# Fitting a minibinder to a Microbacterium protein

An arginine, long and positively charged, extends from a strand of our target, near a helix bearing glutamates and small alanines. The target is a pyridoxamine 5'-phosphate oxidase family protein from an unclassified Microbacterium, possibly just one domain of it. Every structure and binding outcome here is computed, not measured.

Target: MIEVLGEEECLARLATSTVGRIGHVEDGRVEIIPVNYRIDGRDLYLRTREDGILSGLPDEPDIAFEVDHIEGLEGSGWSVLLGGRVERLEPGEGQSIDAAAHVRPWAGGERTLWFRFVIERISGRSVRRSNA

Starting binder, 78 residues: HSPFSSASDLTDEFLKELFGKLKSPYAEKAYKAGLKAKKEGKDIQEFKQIVYQAMEGNLPSFLEFYRVFRALEKEQAQ

This is the structural model for those sequences.
Amino acid sequence: MIEVLGEEECLARLATSTVGRIGHVEDGRVEIIPVNYRIDGRDLYLRTREDGILSGLPDEPDIAFEVDHIEGLEGSGWSVLLGGRVERLEPGEGQSIDAAAHVRPWAGGERTLWFRFVIERISGRSVRRSNA
Amino acid sequence: HSPFSSASDLTDEFLKELFGKLKSPYAEKAYKAGLKAKKEGKDIQEFKQIVYQAMEGNLPSFLEFYRVFRALEKEQAQ
């Protein structure tokens, strides 16, 4: 059974994890990159290394972000897909955004880029397994 | 805008109220896990992730928690 999730259900599920995936097109190819994230309501924040491959994301007009959970071998779970764009935080913005201060890079790097993901589209699906 | 950035920002009274409002059968287990996350200084999203795991991934229970948590956050922000 597949159910379509409402926005609140999607946002609640984003609060259950700290790692998601950025999807974007680079040189005609789809790239999928894991990233650490934090979310406060609809305010989504990412932190990554300054010299990382994601430093060019703010120049791209259509970025995907995805989080999911799969329950073992059952195949049940859920996914949340966001569409939108990424903005680099201005030098002073990080100080006024508490949620951004708590994003931890996957690698734990010290030099960081702060991004805000501007959510333009949000969708989610849930797959439920029947009892055997 | 949440007033909490770390589970250390959550008082013992806040945690008792939060988990005491839950009807979920996981409320006690999640409360104990939440107390541990507070002591360990987990950030607030890690705290929520720990609660979700203590609820064994039970989404109805976690959604109840999320709604109560959001409501209490708004009260603190006033």

Each variant is compared with the parent sequence, the best design so far.

## H1->I/S5->D/R67->Y

Q: Binder H1 grazes target D40 and D98, S5 hydrogen-bonds to target H102, and R67 salt-bridges target E8. Is complex formation favoured or disfavoured by H1->I/S5->D/R67->Y?

A: Strongly disfavoured, the prediction says, with no reliable placement. Tyrosine cannot preserve the salt bridge, and aspartate may repel target D40.

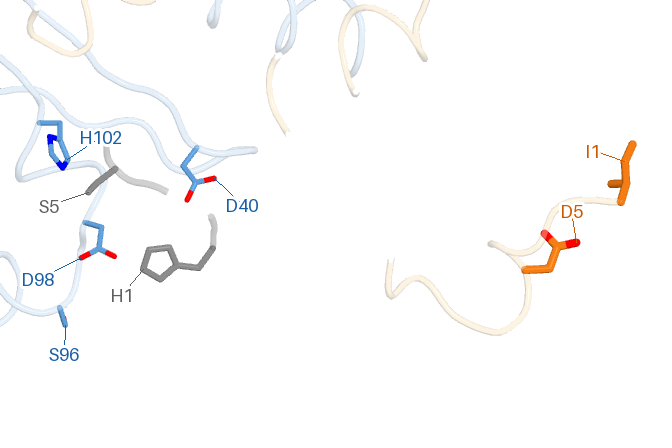
S5->D and H1->I, overlaid on the parent pose near target D40 and H102, with old side chains gray, new ones orange and target residues blue. The close-ups each come from a single predicted structure, whose polar contacts are dashed; the text follows the consensus of the predictions, so the two can differ.

## Y52->R/L63->W/R67->S

Q: Y52 rests on target T16, L63 brushes target A12, and R67 pairs with target E8. With Y52->R/L63->W/R67->S, would the binder hold more firmly?

A: No, far less firmly in the model, which finds no dependable arrangement. Losing R67's charge is again a suspect, though tryptophan's bulk could also interfere.

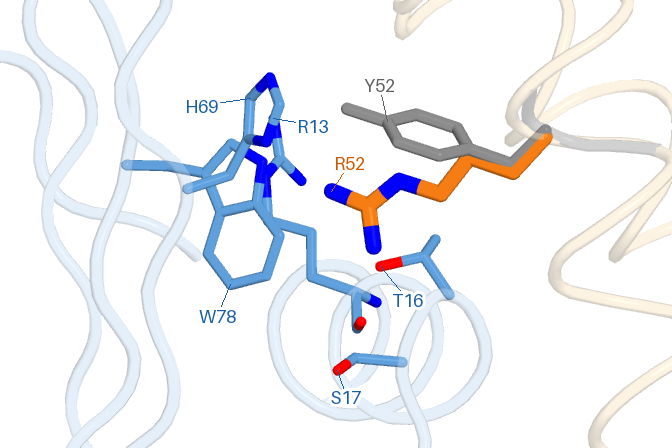
Y52->R, overlaid on the parent pose near target R13 and T16.

## S2->L/E46->D/Q49->R

Q: S2's backbone hydrogen-bonds to target D40, E46 salt-bridges target R38, and helix 3's Q49 touches target T16 and S17. Does S2->L/E46->D/Q49->R weaken the interaction?

A: No, it is predicted to be essentially unaffected, so the parent stays. D46 keeps the bridge, while R49 meets target T16 and T18, close to the like-charged R38. As the pose shifts, L2 disengages and R67 loses its bridge, but binder F4 gains contacts, perhaps compensating.

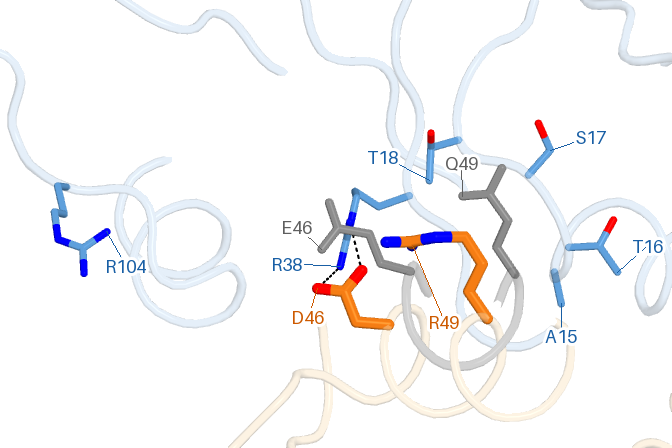
Q49->R and E46->D beside target T16, T18 and R38.

## S2->T/D43->P/F62->Y

Q: S2 bonds to target D40, loop residue D43 salt-bridges target R38, and F62 covers target A15 and T16. Should we worry about S2->T/D43->P/F62->Y?

A: Yes, binding is predicted to worsen greatly, leaving no trustworthy pose. Proline removes a charge partner and constrains the backbone, either of which might matter.

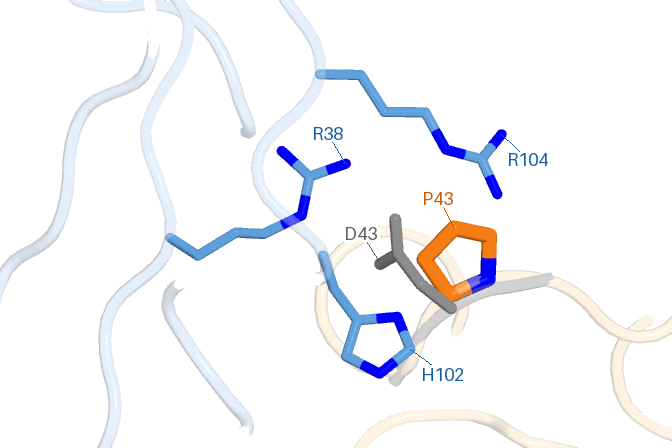
D43->P, overlaid on the parent pose near target R38 and H102.

## H1->L/S5->T/F62->M

Q: H1 skims target D40 and D98, S5 bonds to target H102, and helix 4's F62 lies over target A15 and T16. Does H1->L/S5->T/F62->M favour the complex?

A: It is heavily disfavoured in the calculation, and placement becomes uncertain. Flexible methionine may cover that shallow patch less well than a flat ring.

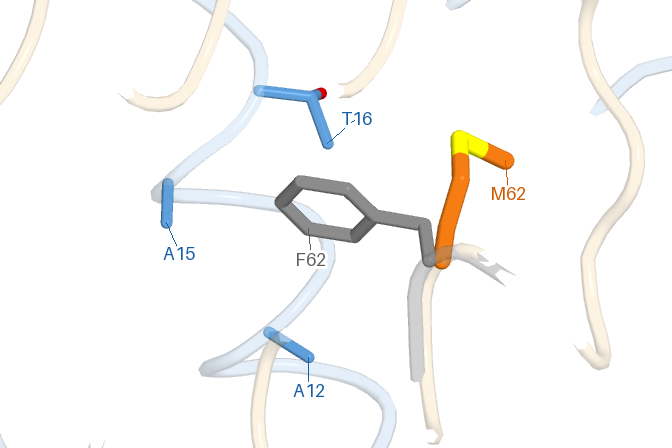
F62->M, overlaid on the parent pose near target A12, A15 and T16.

## Q45->M/Y52->F/Y66->F

Q: Binder Q45 hydrogen-bonds to the target backbone at L14, S17 and I39. Y52 touches target T16, and Y66 target A12 and A15. Would Q45->M/Y52->F/Y66->F give a firmer hold?

A: No, a much looser one is predicted, without a credible pose. Methionine cannot donate glutamine's hydrogen bonds, a plausible cause, although both tyrosines also lose their hydroxyls.

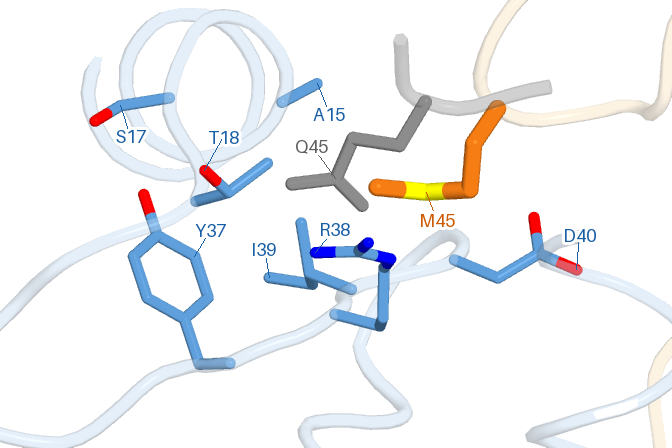
Q45->M among target S17, R38 and I39.

## L59->E/Y66->F/R67->W

Q: Along helix 4, L59 meets target R13, Y66 target A12 and A15, and R67 target E8. Does L59->E/Y66->F/R67->W weaken the interaction?

A: Yes, severely, according to the model, which cannot settle on a complex. Every variant lacking R67 has fared badly, suggesting its charge matters, but none replaces it alone.

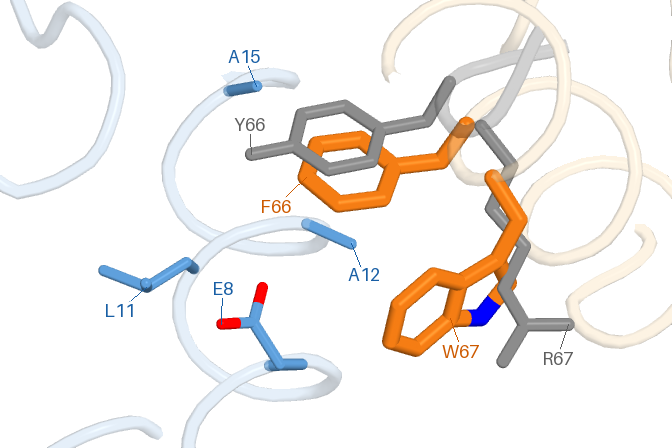
Y66->F and R67->W near target E8, L11 and A12.

## Q49->M/Y52->F/F62->L

Q: Q49, Y52 and F62 all contact target T16. Might Q49->M/Y52->F/F62->L wreck binding?

A: Yes, predicted binding falls steeply, and no convincing arrangement emerges. Reshaping so much around one threonine may spoil the fit, with F62's ring again among the losses.

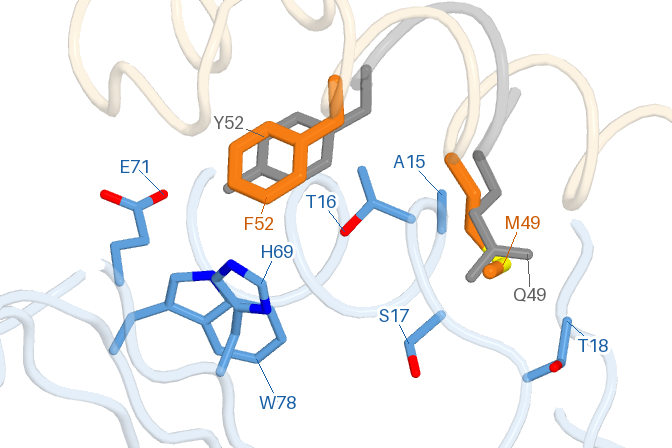
Q49->M and Y52->F around target T16 and S17.

## S2->H/Q49->R/L59->F

Q: S2 bonds to target D40, Q49 touches target T16 and S17, and L59 leans on target R13. Is complex formation favoured by S2->H/Q49->R/L59->F?

A: Strongly favoured, by prediction, and this becomes the parent sequence. H2 disengages, R49 keeps its predecessor's neighbours, and F59 spans target A12 and R13. The pose shifts, bringing binder P3 and F4 against target Y45. Since Q49->R appeared earlier without net gain, the broader ring at 59 is an appealing explanation, though untested alone.

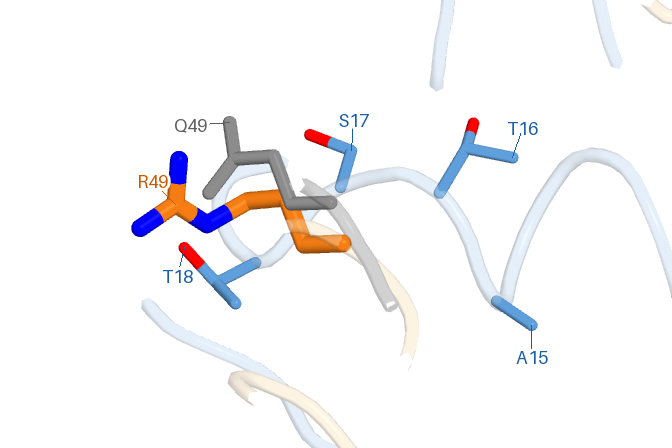
Q49->R beside target T16 and S17.

## Y52->F/L63->R

Q: Y52 still rests on target T16, and L63 only brushes target A12. Had the binder carried Y52->F/L63->R, would it hold more firmly?

A: No, far less firmly in the prediction, with no reliable pose. These light contacts explain little, though arginine may be awkward near target R13.

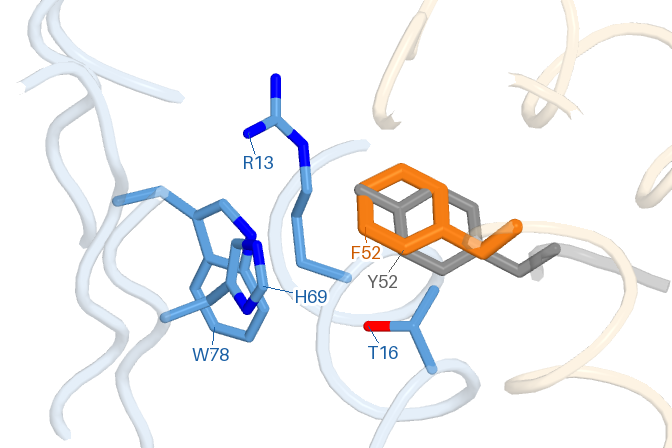
Y52->F near target R13, T16 and W78.

## F4->M/E46->D

Q: Loop residue F4 nestles among target R38, Y45, I97 and W114, while E46 now hardly reaches target T18 and R38. Does F4->M/E46->D weaken the interaction?

A: No, the modelled interaction plainly tightens, and both replacements carry forward. M4 trades target W114 for I39, and D46 restores the salt bridge to R38. A pliable hydrophobic chain and a better-placed carboxylate may both contribute.

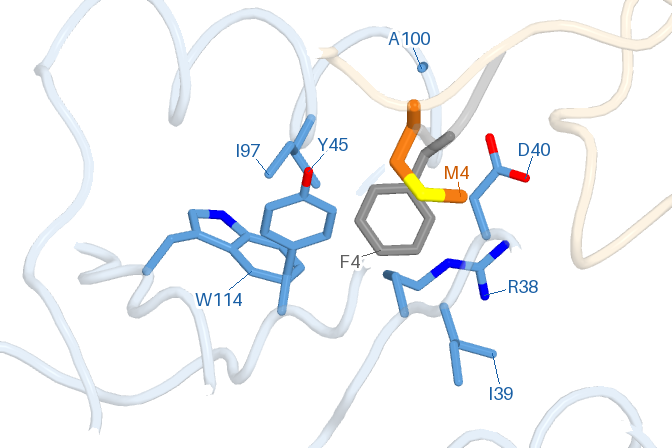
F4->M among target R38, I39, Y45 and I97.

## D46->E/R49->Q/F59->Q

Q: D46 pairs with target R38, R49 touches target T16 and T18 near R38's like charge, and F59 covers target A12 and R13. Is D46->E/R49->Q/F59->Q cause for concern?

A: Yes, binding is expected to worsen sharply. In a shifted pose, Q49 hydrogen-bonds to the backbone of target T16, and Q59 to target R13. But the R38 bridge and A12 contact disappear, and the new bonds apparently cannot repay them.

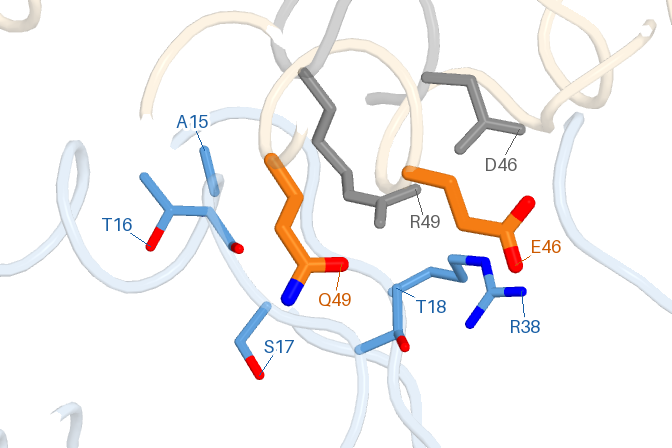
R49->Q and D46->E near target T16 and R38.

## S6->R/Q45->H/A71->D

Q: S6 and A71 have no lasting target contact. Binder Q45 hydrogen-bonds to target R38 and the backbone of S17 and I39. Is the complex favoured by S6->R/Q45->H/A71->D?

A: Plainly favoured in the model, giving a new parent sequence. H45 bonds to the target backbone at A15, S17 and I39 and fits against T18, Y37 and R38. R6 reaches target A100, as does binder D43, while D71 stays unengaged. Histidine's polar ring probably combines bonding with snug packing, though R6 may share the credit.

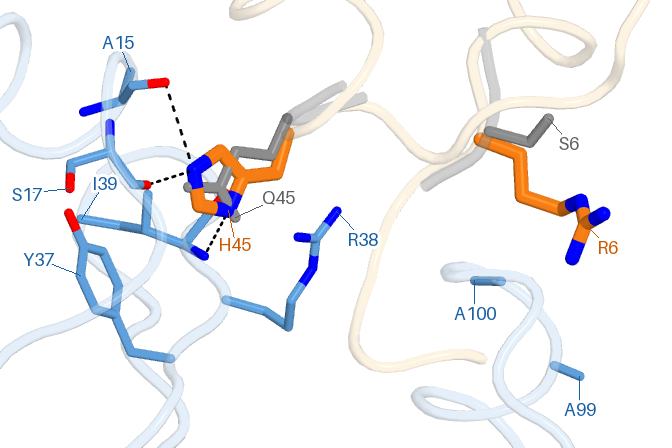
Q45->H and S6->R with target A15, S17, I39 and A100.

## P3->Y/H45->Y/D46->Q

Q: P3 grazes target D40 and S96, H45 bonds to the target backbone, and D46 bridges to target R38. Would P3->Y/H45->Y/D46->Q make the grip firmer?

A: No, the computed grip is much weaker. Y3 gains contact with the target's Y45, but the binder's Y45 retains only target R38. Q46 disengages and M4 loses several neighbours. Tyrosine seems too large for histidine's niche, and neutral glutamine cannot form a salt bridge.

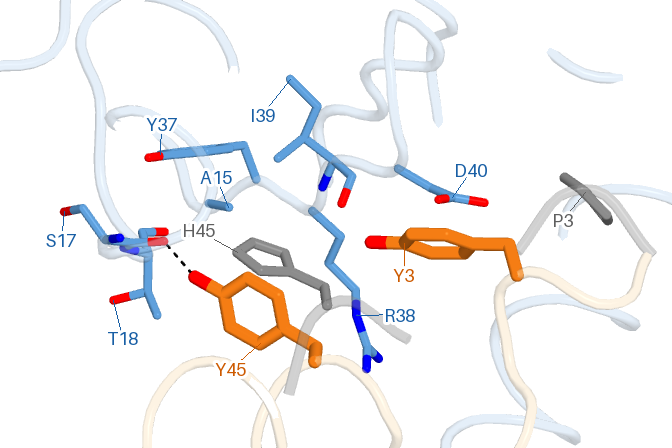
H45->Y and P3->Y near target S17, R38 and D40.

## F62->I/Y66->T

Q: F62 covers target A12, A15 and T16, and Y66 covers target E8, L11 and A12. Does F62->I/Y66->T weaken the interaction?

A: Yes, drastically in the prediction, with no dependable placement. Smaller, beta-branched side chains probably leave the target helix uncovered, and they suit the binder's own helix less well.

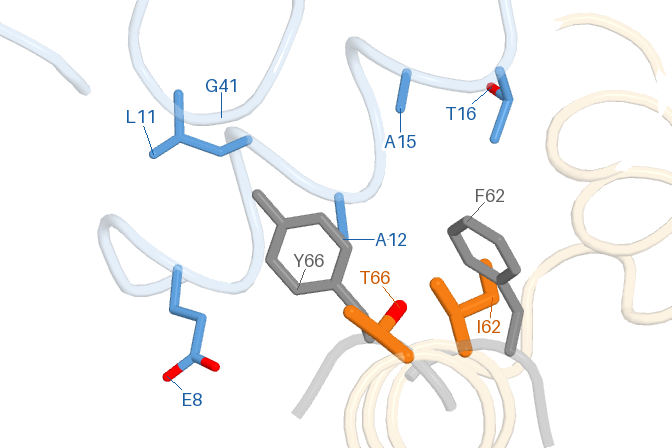
Y66->T and F62->I facing target L11, A12 and A15.

## S5->T/E40->R/Y52->F

Q: S5 now hydrogen-bonds to target D40, binder E40 in helix 2 skims target H102, and Y52 touches target T16. Should S5->T/E40->R/Y52->F worry us?

A: No, it seems to leave predicted binding alone, and the parent stays. All three positions keep their contacts, and binder P3 gains a backbone bond to target Y45. S5->T and Y52->F appear tolerable here, so their earlier poor showings may reflect companion replacements or different parents.

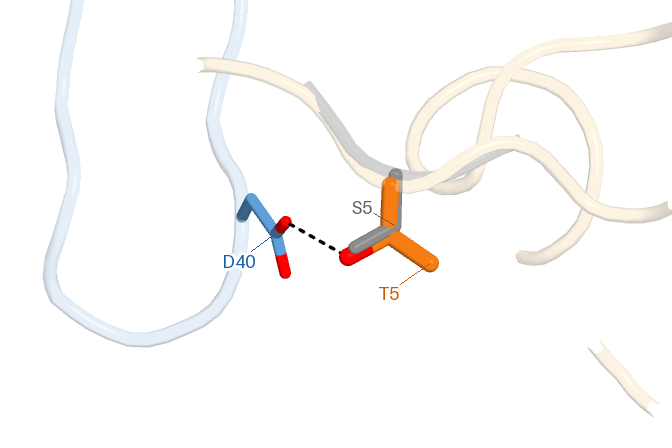
S5->T beside target D40.

## What this target wants

The best design carries S2->H/F4->M/S6->R/Q45->H/E46->D/Q49->R/L59->F/A71->D and is predicted to bind far better than the start, with a confidently modelled interface.

Final binder: HHPMSRASDLTDEFLKELFGKLKSPYAEKAYKAGLKAKKEGKDIHDFKRIVYQAMEGNFPSFLEFYRVFRDLEKEQAQ

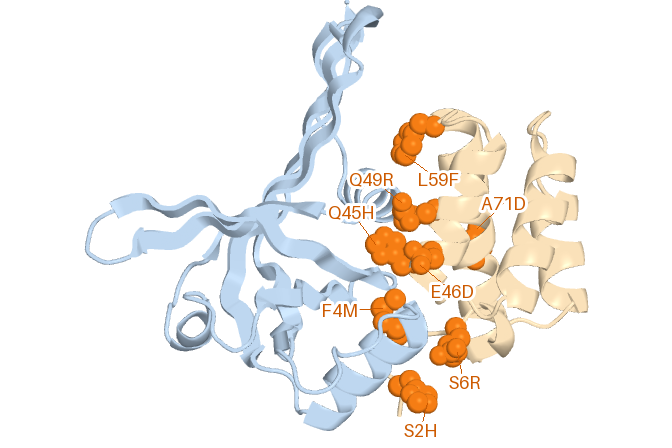
The final complex, with the target pale blue, the binder pale orange and side chains that differ from the start as orange spheres.

The predictions favor a compact hydrogen-bond donor at binder position 45, here histidine, facing the target backbone at A15, S17 and I39. Around it, they favor aspartates at 43 and 46 to pair with target R38. Along helix 4, aromatic F59, F62 and Y66 cover the target helix, while R67 and R70 pair with target E8.

In the binder's first loop, the favored design has hydrophobic M4 beside target Y45 and I97, a small hydroxyl side chain at 5 for target D40, and R6 against target A100. R49 and a ring at 52 cover target T16.

The predictions discourage methionine or tyrosine at 45, removing the charges at 43, 46 or 67, polar residues at 59, tryptophan or arginine at 63, and shrinking the rings at 62 and 66. Because replacements always came in groups, each of these single-position lessons remains an inference.